# Editing a minibinder against a Flavobacteriales DUF3822 protein

A lone tryptophan marked the binding site on the target, a DUF3822 domain-containing protein from Flavobacteriales. It sat in a strand, on a surface built mostly from strands and helices. The binder, 63 residues long, met this surface with two helices and their connecting loop.

Target sequence: MVTGETEFCAFEGTLLIGWDGERVHWIAVDGDGIAECGVDSEIGQVTALSHRFSSASSVKLSLLRPVCSLMPVAVIDGIESHVLNLQHGPQDQALTHRTFVSDRLGEGLALIEAGHFGSEDFLLKAFPLGQWMSSTLAAIESGMKNARVGGWEHTVRVDVARSRALMMRFDTEALRWCSVTEDLAGDGILYHVVNSFHREGLDPAAAPCRVVFSGGIDKSTPIFQQFERFFDAVELESSQADLAESALLMHLLK

Starting binder sequence: FKPTKEQEKELEERAEIVKYWFTIQHYMSPLISKDATDEEIDKWVDERVEKYKKILIKEVFEK

Folding the sequences together gives this model.
């Protein structure tokens, strides 16, 4: 039996790990791009990942599409958990929360994330030097950067996963709407996107609007085709590999 | 226990900011239906802003 001779000690790049509440997503990235990626069905599998990638120079940990609230730091400092509870209701289970701040979206925009009990402990135990980051906030930062230089009056980004979609809309100056929904059936996502325009008195058919899909979706997916019937400019965000729902993690590499 | 004029001004400024951010995230809440009318959404937001003000007074301003 030949064991331990070859495979698991050479990776020195960045390991991206995401927990979506059901599966562990991971992407190993080095100077040549994506070296490897995968999805494991149980959070306990992070122990095997920690052994496999023990030589990684950087590990970035993230929840994927968690319950969250966006607010400027100045209005939430000292009351972050209260703000989260105001928006999402009392949390009946033991949840952790973390606050992430971005100066790239103006005067310190904070994102407060809630996680499920135990998920943080497993990840921290397996990767004690890992850096907790928000893939949601990173995606918003990427989206705003692209909206500022894109030439579209409105940009909608929809990141689709198995049970959740992260949706955001920008004009050329600011984030105008952001939501995570579990309403994926039928026209649920389109309804929310169109309603986000209508709440501001805007007609999505009357102004140049670009829709960019990412995640576990392709051009044959009914949601994508539904948007193509409604909007003139609908595209898929390209990726280096078939990352599907894991692709959200790639925003952490800025 | 009683806000100063400066705290009242700051309270109103923060409340207006928070109103904007609750407005752009209202569909995230399990406490409101996706089929809610504009009036129901506005009420939901206004209720959160009023609760935010009370929390800010109690947890930050109150000495």
């Amino acid at each position: 039996m030949v064991t331990g001779e070859t495979e698991f000690c050479a990776f020195e790049g960045t390991l991206l790990i995401g927990w979506d509440g059901e599966r562990v997503h991971w992407i190993a990235v080095d100077g040549d791009g994506i070296a490897e990626c995968g999805v494991d069905s149980e959070i306990g599998q992070v122990t095997a990942l920690s052994h496999r990638f023990s030589s990684a120079s950087s590990v970035k940990l993230s929840l994927l599409r968690p319950v969250c609230s966006l607010m400027p730091v100045a209005v939430i400092d000292g009351i972050e958990s209260h703000v989260l509870n105001l928006q999402h209701g009392p949390q009946d289970q033991a949840l952790t929360h973390r606050t992430f701040v971005s100066d790239r979206l103006g005067e310190g925009l904070a994102l407060i994330e809630a996680g499920h009990f135990g998920s943080e402990d497993f990840l921290l135990k397996a990767f004690p030097l890992g850096q907790w980051m928000s893939s949601t906030l990173a995606a918003i930062e990427s989206g705003m950067k692209n909206a500022r230089v894109g030439g579209w009056e409105h940009t909608v980004r929809v990141d689709v996963a198995r049970s959740r979609a992260l949706m955001m809309r920008f004009d050329t100056e600011a984030l105008r709407w952001c939501s995570v929904t579990e309403d994926l059936a039928g026209d649920g996502i389109l309804y929310h996107v169109v309603n986000s325009f209508h709440r501001e008195g805007l007609d999505p058919a009357a102004a140049p609007c670009r829709v960019v899909f990412s995640g576990g979706i392709d051009k044959s997916t009914p949601i994508f085709q539904q948007f193509e019937r409604f909007f003139d400019a609908v595209e898929l965000e390209s990726s280096q590999a078939d990352l599907a729902e894991s692709a959200l993690l790639m925003h952490l590499l800025k | 226990f009683k806000p100063t004029k400066e705290q009242e001004k700051e309270l109103e400024e923060r409340a207006e900011i928070v109103k904007y951010w609750f407005t752009i995230q209202h569909y995230m809440s399990p406490l409101i239906s996706k089929d809610a009318t504009d009036e129901e959404i506005d009420k939901w937001v206004d209720e959160r802003v009023e609760k935010y003000k009370k929390i800010l007074i109690k947890e930050v301003f109150e000495k």

All structures and binding effects here were model predictions, and experiments might show otherwise. Each design was compared with the template, meaning the best design up to that point.

## Asparagine in place of Asp35

Asp35, in the binder's loop, only grazed the target's Tyr191. The prediction flagged asparagine here as probably indistinguishable from the template, which stayed. The amide grazed the same tyrosine, suggesting that the negative charge had contributed little.

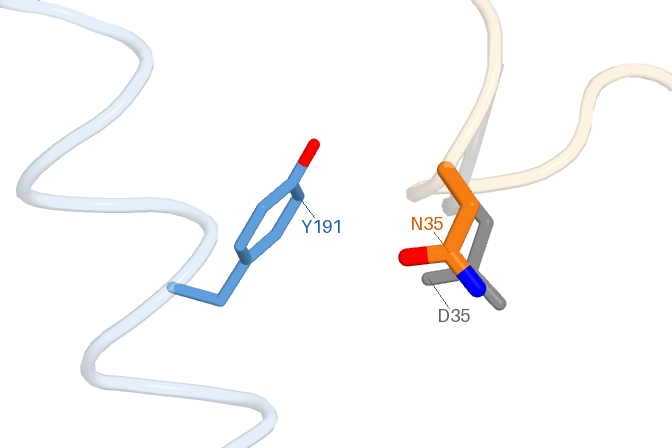
Asparagine (orange) in place of Asp35 (gray), with the target's Tyr191 in blue. The close-ups each come from a single predicted structure, whose polar contacts are dashed; the description keeps to bonds found in a majority of the models.

## Arginine in place of Lys34

The loop's Lys34 formed a salt bridge with the target's Asp183, lay against Tyr191 and His192, and hydrogen-bonded to Tyr191 through its backbone. With arginine present, the binder's hold was expected to stay about level, so lysine remained. Arginine added a salt bridge to the target's Asp187 but left His192, and these changes may have cancelled out.

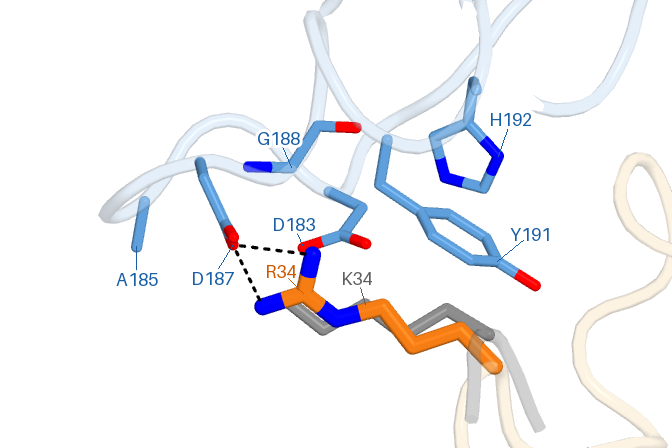
Arginine in place of Lys34, with the target's Asp183, Asp187, Tyr191 and His192.

## Leucine in place of Glu59

Glu59, in the binder's second helix, rested against the target's Ile79 and His82. The leucine variant showed improved predicted binding and became the template. Leucine kept the same partners, and a nonpolar side chain probably suited Ile79 better than a carboxylate did. Elsewhere, the binder's Ile24 gained contact with the target's Leu175, while Lys34 lost its hydrogen bond to the target's Tyr191.

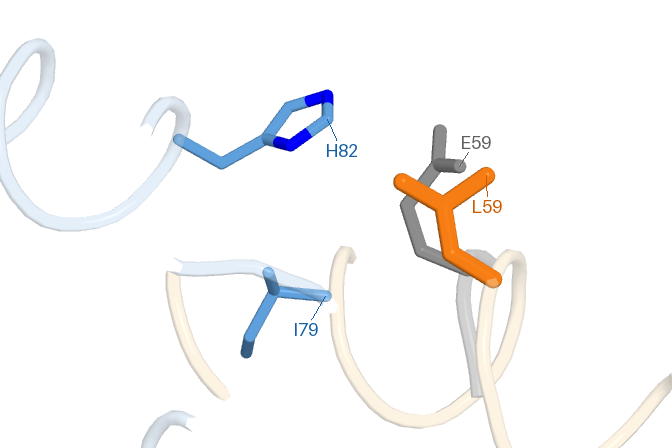
Leucine in place of Glu59, with the target's Ile79 and His82.

## Valine in place of Leu56

One helical turn earlier, Leu56 merely brushed the target's Ile79. Valine was flagged as probably tighter than the template and was carried forward. Its own contact was just as faint and did not explain the gain. The binder's Tyr52 now reached the target's Val83, so the smaller residue may have let the helix settle differently.

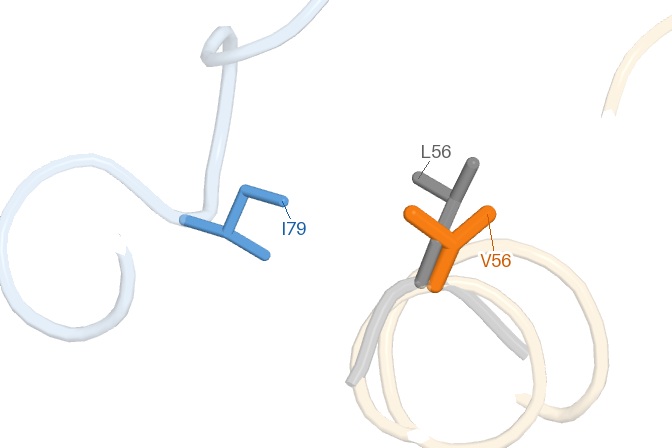
Valine in place of Leu56, with the target's Ile79.

## Threonine in place of Tyr52

Tyr52, also in the second helix, lay against the target's Val75, Ile79 and Val83 and hydrogen-bonded to the Val75 backbone. With threonine there, the hold was predicted to loosen, and tyrosine stayed. Threonine only skimmed the target's Ile79 and Leu86. It too carried a hydroxyl, but apparently lacked the reach to make that bond or cover the nonpolar patch.

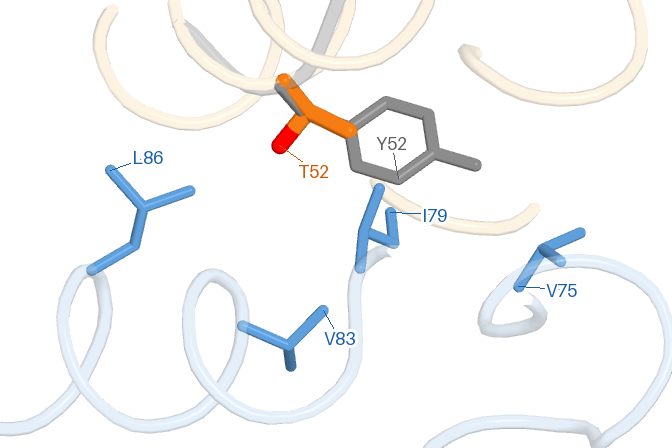
Threonine in place of Tyr52, with the target's Val75, Ile79, Val83 and Leu86.

## Arginine in place of Met28

Met28, ending the binder's first helix, touched the target's Cys178 and Ser179, and its backbone hydrogen-bonded to His88. The arginine variant showed reduced computed binding and was set aside. Arginine lay against the target's Tyr191 and His192 instead, suggesting that the long, charged side chain fitted poorly beside the strand.

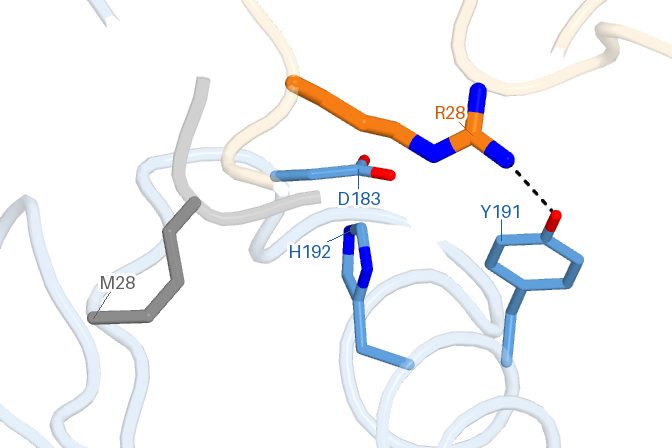
Arginine in place of Met28, with the old binder overlaid on the new pose and the target's Asp183, Tyr191 and His192.

## Aspartate in place of Ile24

Ile24, in the first helix, leaned on the target's Leu175 and Arg176 and shared a backbone-to-backbone hydrogen bond with Cys178. The prediction flagged aspartate as probably far looser than the template, which was kept. Those contacts vanished, leaving a glancing touch on the target's Arg199. Burying a carboxylate means stripping away its water, a cost this spot probably could not repay.

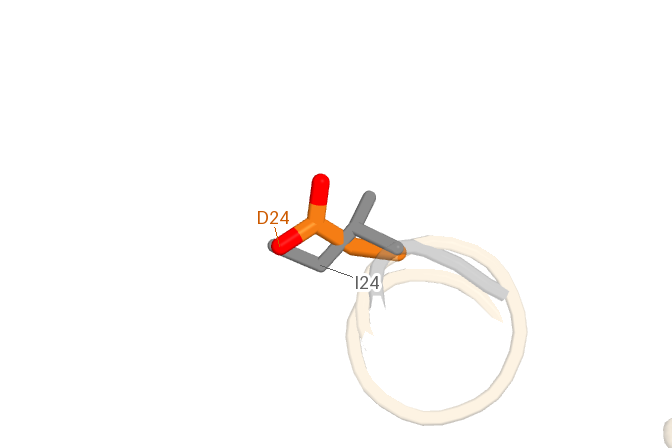
Aspartate in place of Ile24, with the old binder overlaid on the new pose.

## Tryptophan in place of Ile55

The second helix's Ile55 nestled among the target's Ile79, His82 and Leu86. Given tryptophan, the binder's grip was expected to weaken, and the edit was dropped. Only the His82 contact survived, so the broad ring was probably too bulky for the space isoleucine had filled.

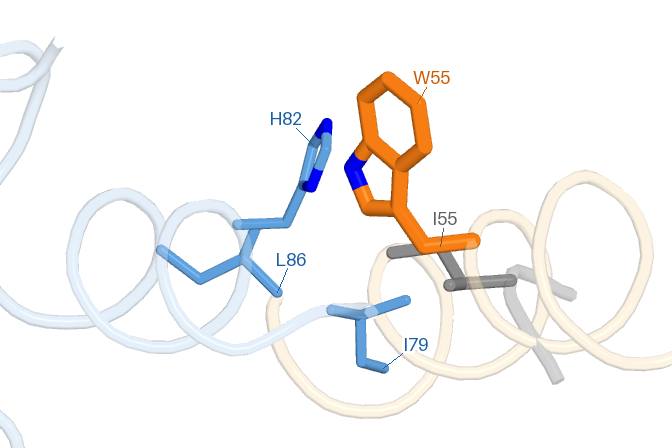
Tryptophan in place of Ile55, with the target's Ile79, His82 and Leu86.

## Glutamine in place of Ser29

Ser29 began the binder's loop, touching the target's Gln87 and hydrogen-bonding to its backbone. The glutamine variant showed weaker modelled binding, so serine stayed. Glutamine barely reached the target's Glu182, and the binder's Met28 lost its contacts too. A short side chain seemed necessary to seat this turn closely.

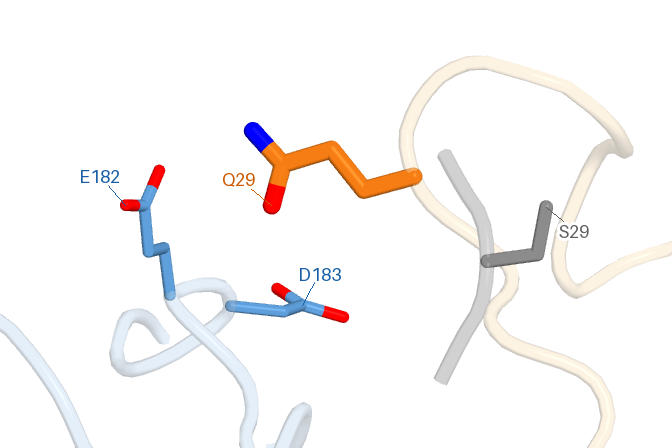
Glutamine in place of Ser29, with the old binder overlaid on the new pose and the target's Glu182 and Asp183.

## Valine in place of Trp21

From the first helix, Trp21 spread across the target's Leu70, Met71, Pro72 and Leu109. Valine was predicted to be probably looser than the template and was not kept. It retained only Met71 and Pro72, while the binder's Ile24 shifted from the target's Leu175 to Glu200. Valine was likely too small to span this hydrophobic surface.

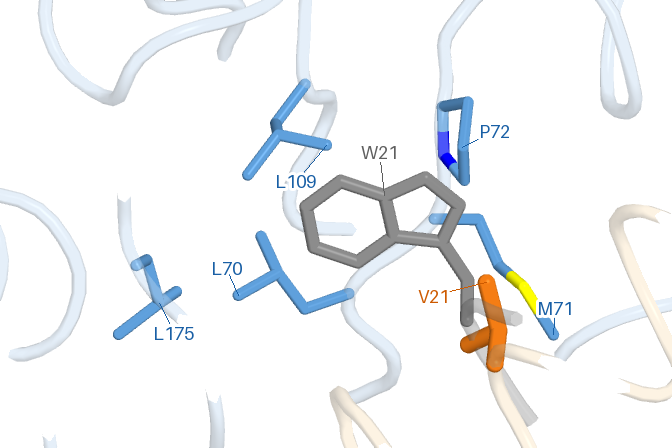
Valine in place of Trp21, with the target's Leu70, Met71, Pro72 and Leu109.

## Asparagine in place of Met28

The template's Met28 still lay on the target's Cys178 and Ser179, with its backbone bonded to His88. With asparagine present, the computed hold was about the same, and methionine remained. Asparagine preserved the His88 and Ser179 contacts and hydrogen-bonded to the target's backbone at Cys178 and Val180. Unlike arginine, this compact, neutral residue apparently fitted, trading some packing for polar bonds.

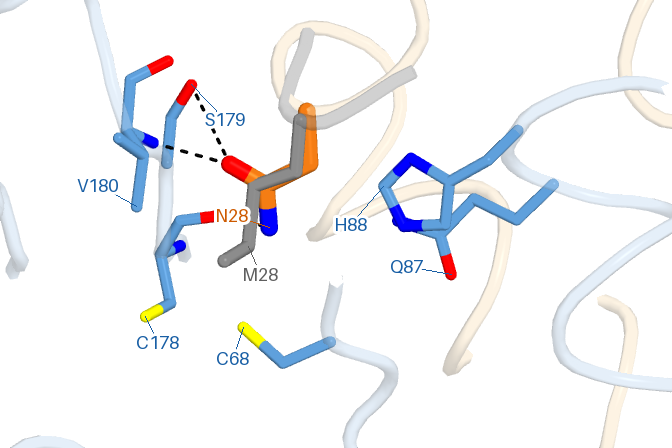
Asparagine in place of Met28, with the target's His88, Cys178, Ser179 and Val180.

## Tyrosine in place of Ile24

The template's Ile24 met the target at Leu175, Arg176 and the Cys178 backbone. The tyrosine variant showed reduced predicted binding and was discarded. Its ring lay on the target's Arg199 and Glu200 instead, and the binder's Tyr20 lost its hydrogen bond to the target's Leu175. Taken with aspartate, this suggested a need for a nonpolar side chain of moderate size.

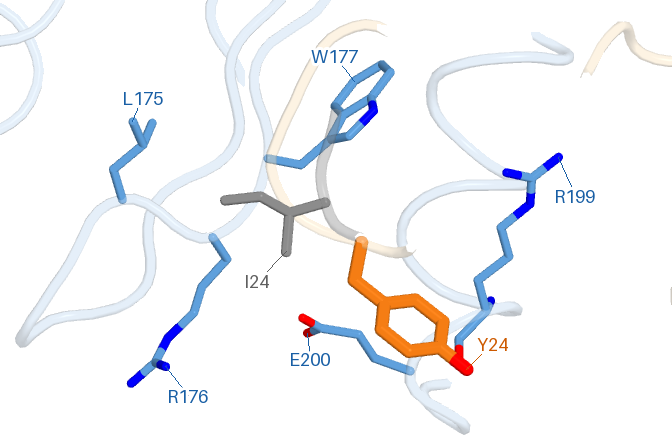
Tyrosine in place of Ile24, with the target's Leu175, Arg176, Arg199 and Glu200.

## Glycine in place of Tyr27

Near the end of the first helix, Tyr27 made only light contact with the target's Trp177, Ser179, Val180 and Asn195. The prediction flagged glycine as probably tighter, and this design became the template. The glycine backbone hydrogen-bonded to Ser179 and to the backbone of Val180. The binder's Met28 gained contact with the target's Leu166 and Val180 but lost its bond to His88. Removing the ring probably let the main chain approach the strand.

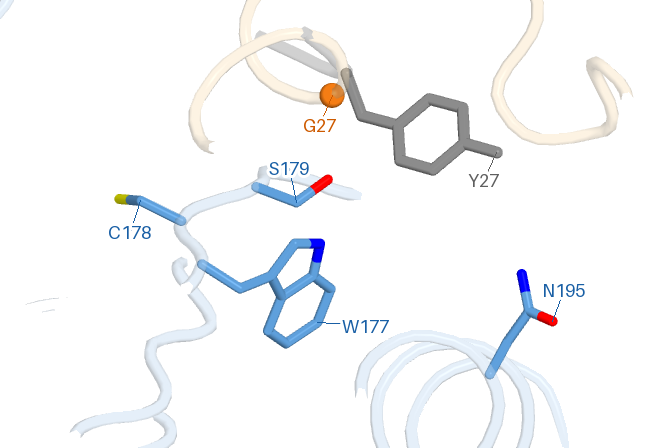
Glycine in place of Tyr27, with the target's Trp177, Cys178, Ser179 and Asn195.

## Lysine in place of Tyr20

Tyr20, in the first helix, hydrogen-bonded to the backbone of the target's Leu175. With lysine there, the hold was expected to change little, so tyrosine stayed. Lysine formed a salt bridge with the target's Glu107 instead, plausibly an even exchange of polar contacts.

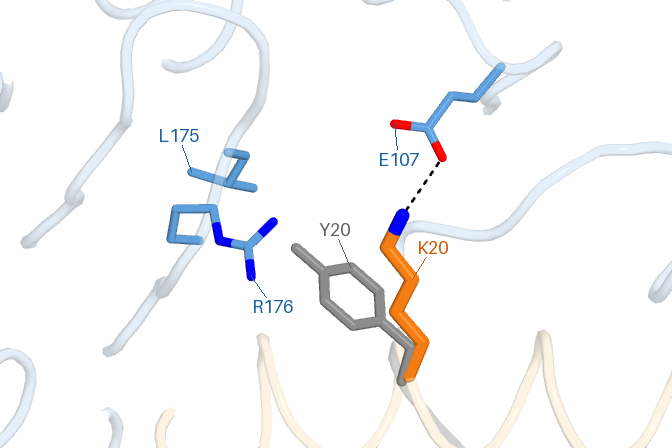
Lysine in place of Tyr20, with the target's Glu107, Leu175 and Arg176.

## Glycine in place of Asp35

The loop's Asp35 still just brushed the target's Tyr191. The glycine variant showed essentially unchanged predicted binding and was not adopted. Glycine made no lasting target contact, which, like the asparagine result, implied that this side chain mattered little.

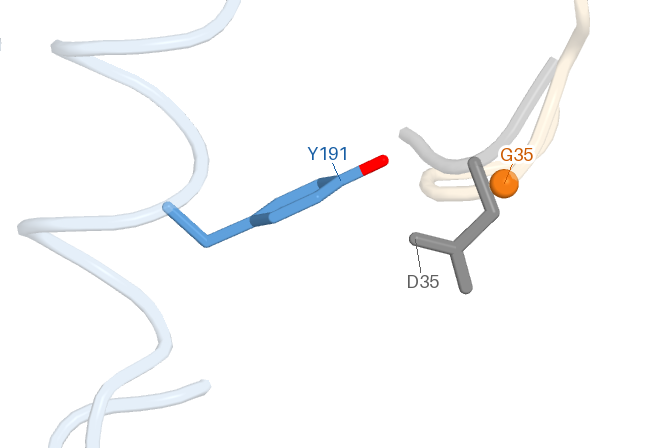
Glycine in place of Asp35, with the target's Tyr191.

## What the predictions favored

The best design combined glycine in place of Tyr27, valine in place of Leu56 and leucine in place of Glu59. It ranked far above the start in predicted binding, with a confidently modelled interface.

Final binder sequence: FKPTKEQEKELEERAEIVKYWFTIQHGMSPLISKDATDEEIDKWVDERVEKYKKIVIKLVFEK

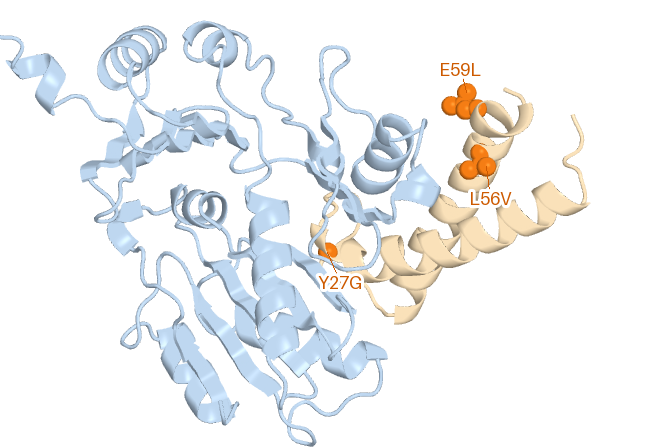
The final complex, with the target pale blue, the binder pale orange and side chains that differ from the start as orange spheres.

Against the target's strands, the predictions favored a binder with a broad aromatic ring at position 21, a medium-sized nonpolar residue at 24 and glycine at 27. Position 28 accepted neutral methionine or asparagine, and 29 preferred short, hydrogen-bonding serine. Around the target's Ile79, they favored tyrosine at binder position 52, isoleucine at 55, valine at 56 and leucine at 59. Binder positions 20, 34 and 35 tolerated the edits tried.

The computed results argued against shrinking the aromatic residues at 21 and 52, enlarging 24, 29 or 55, and placing an acid at 24 or arginine at 28.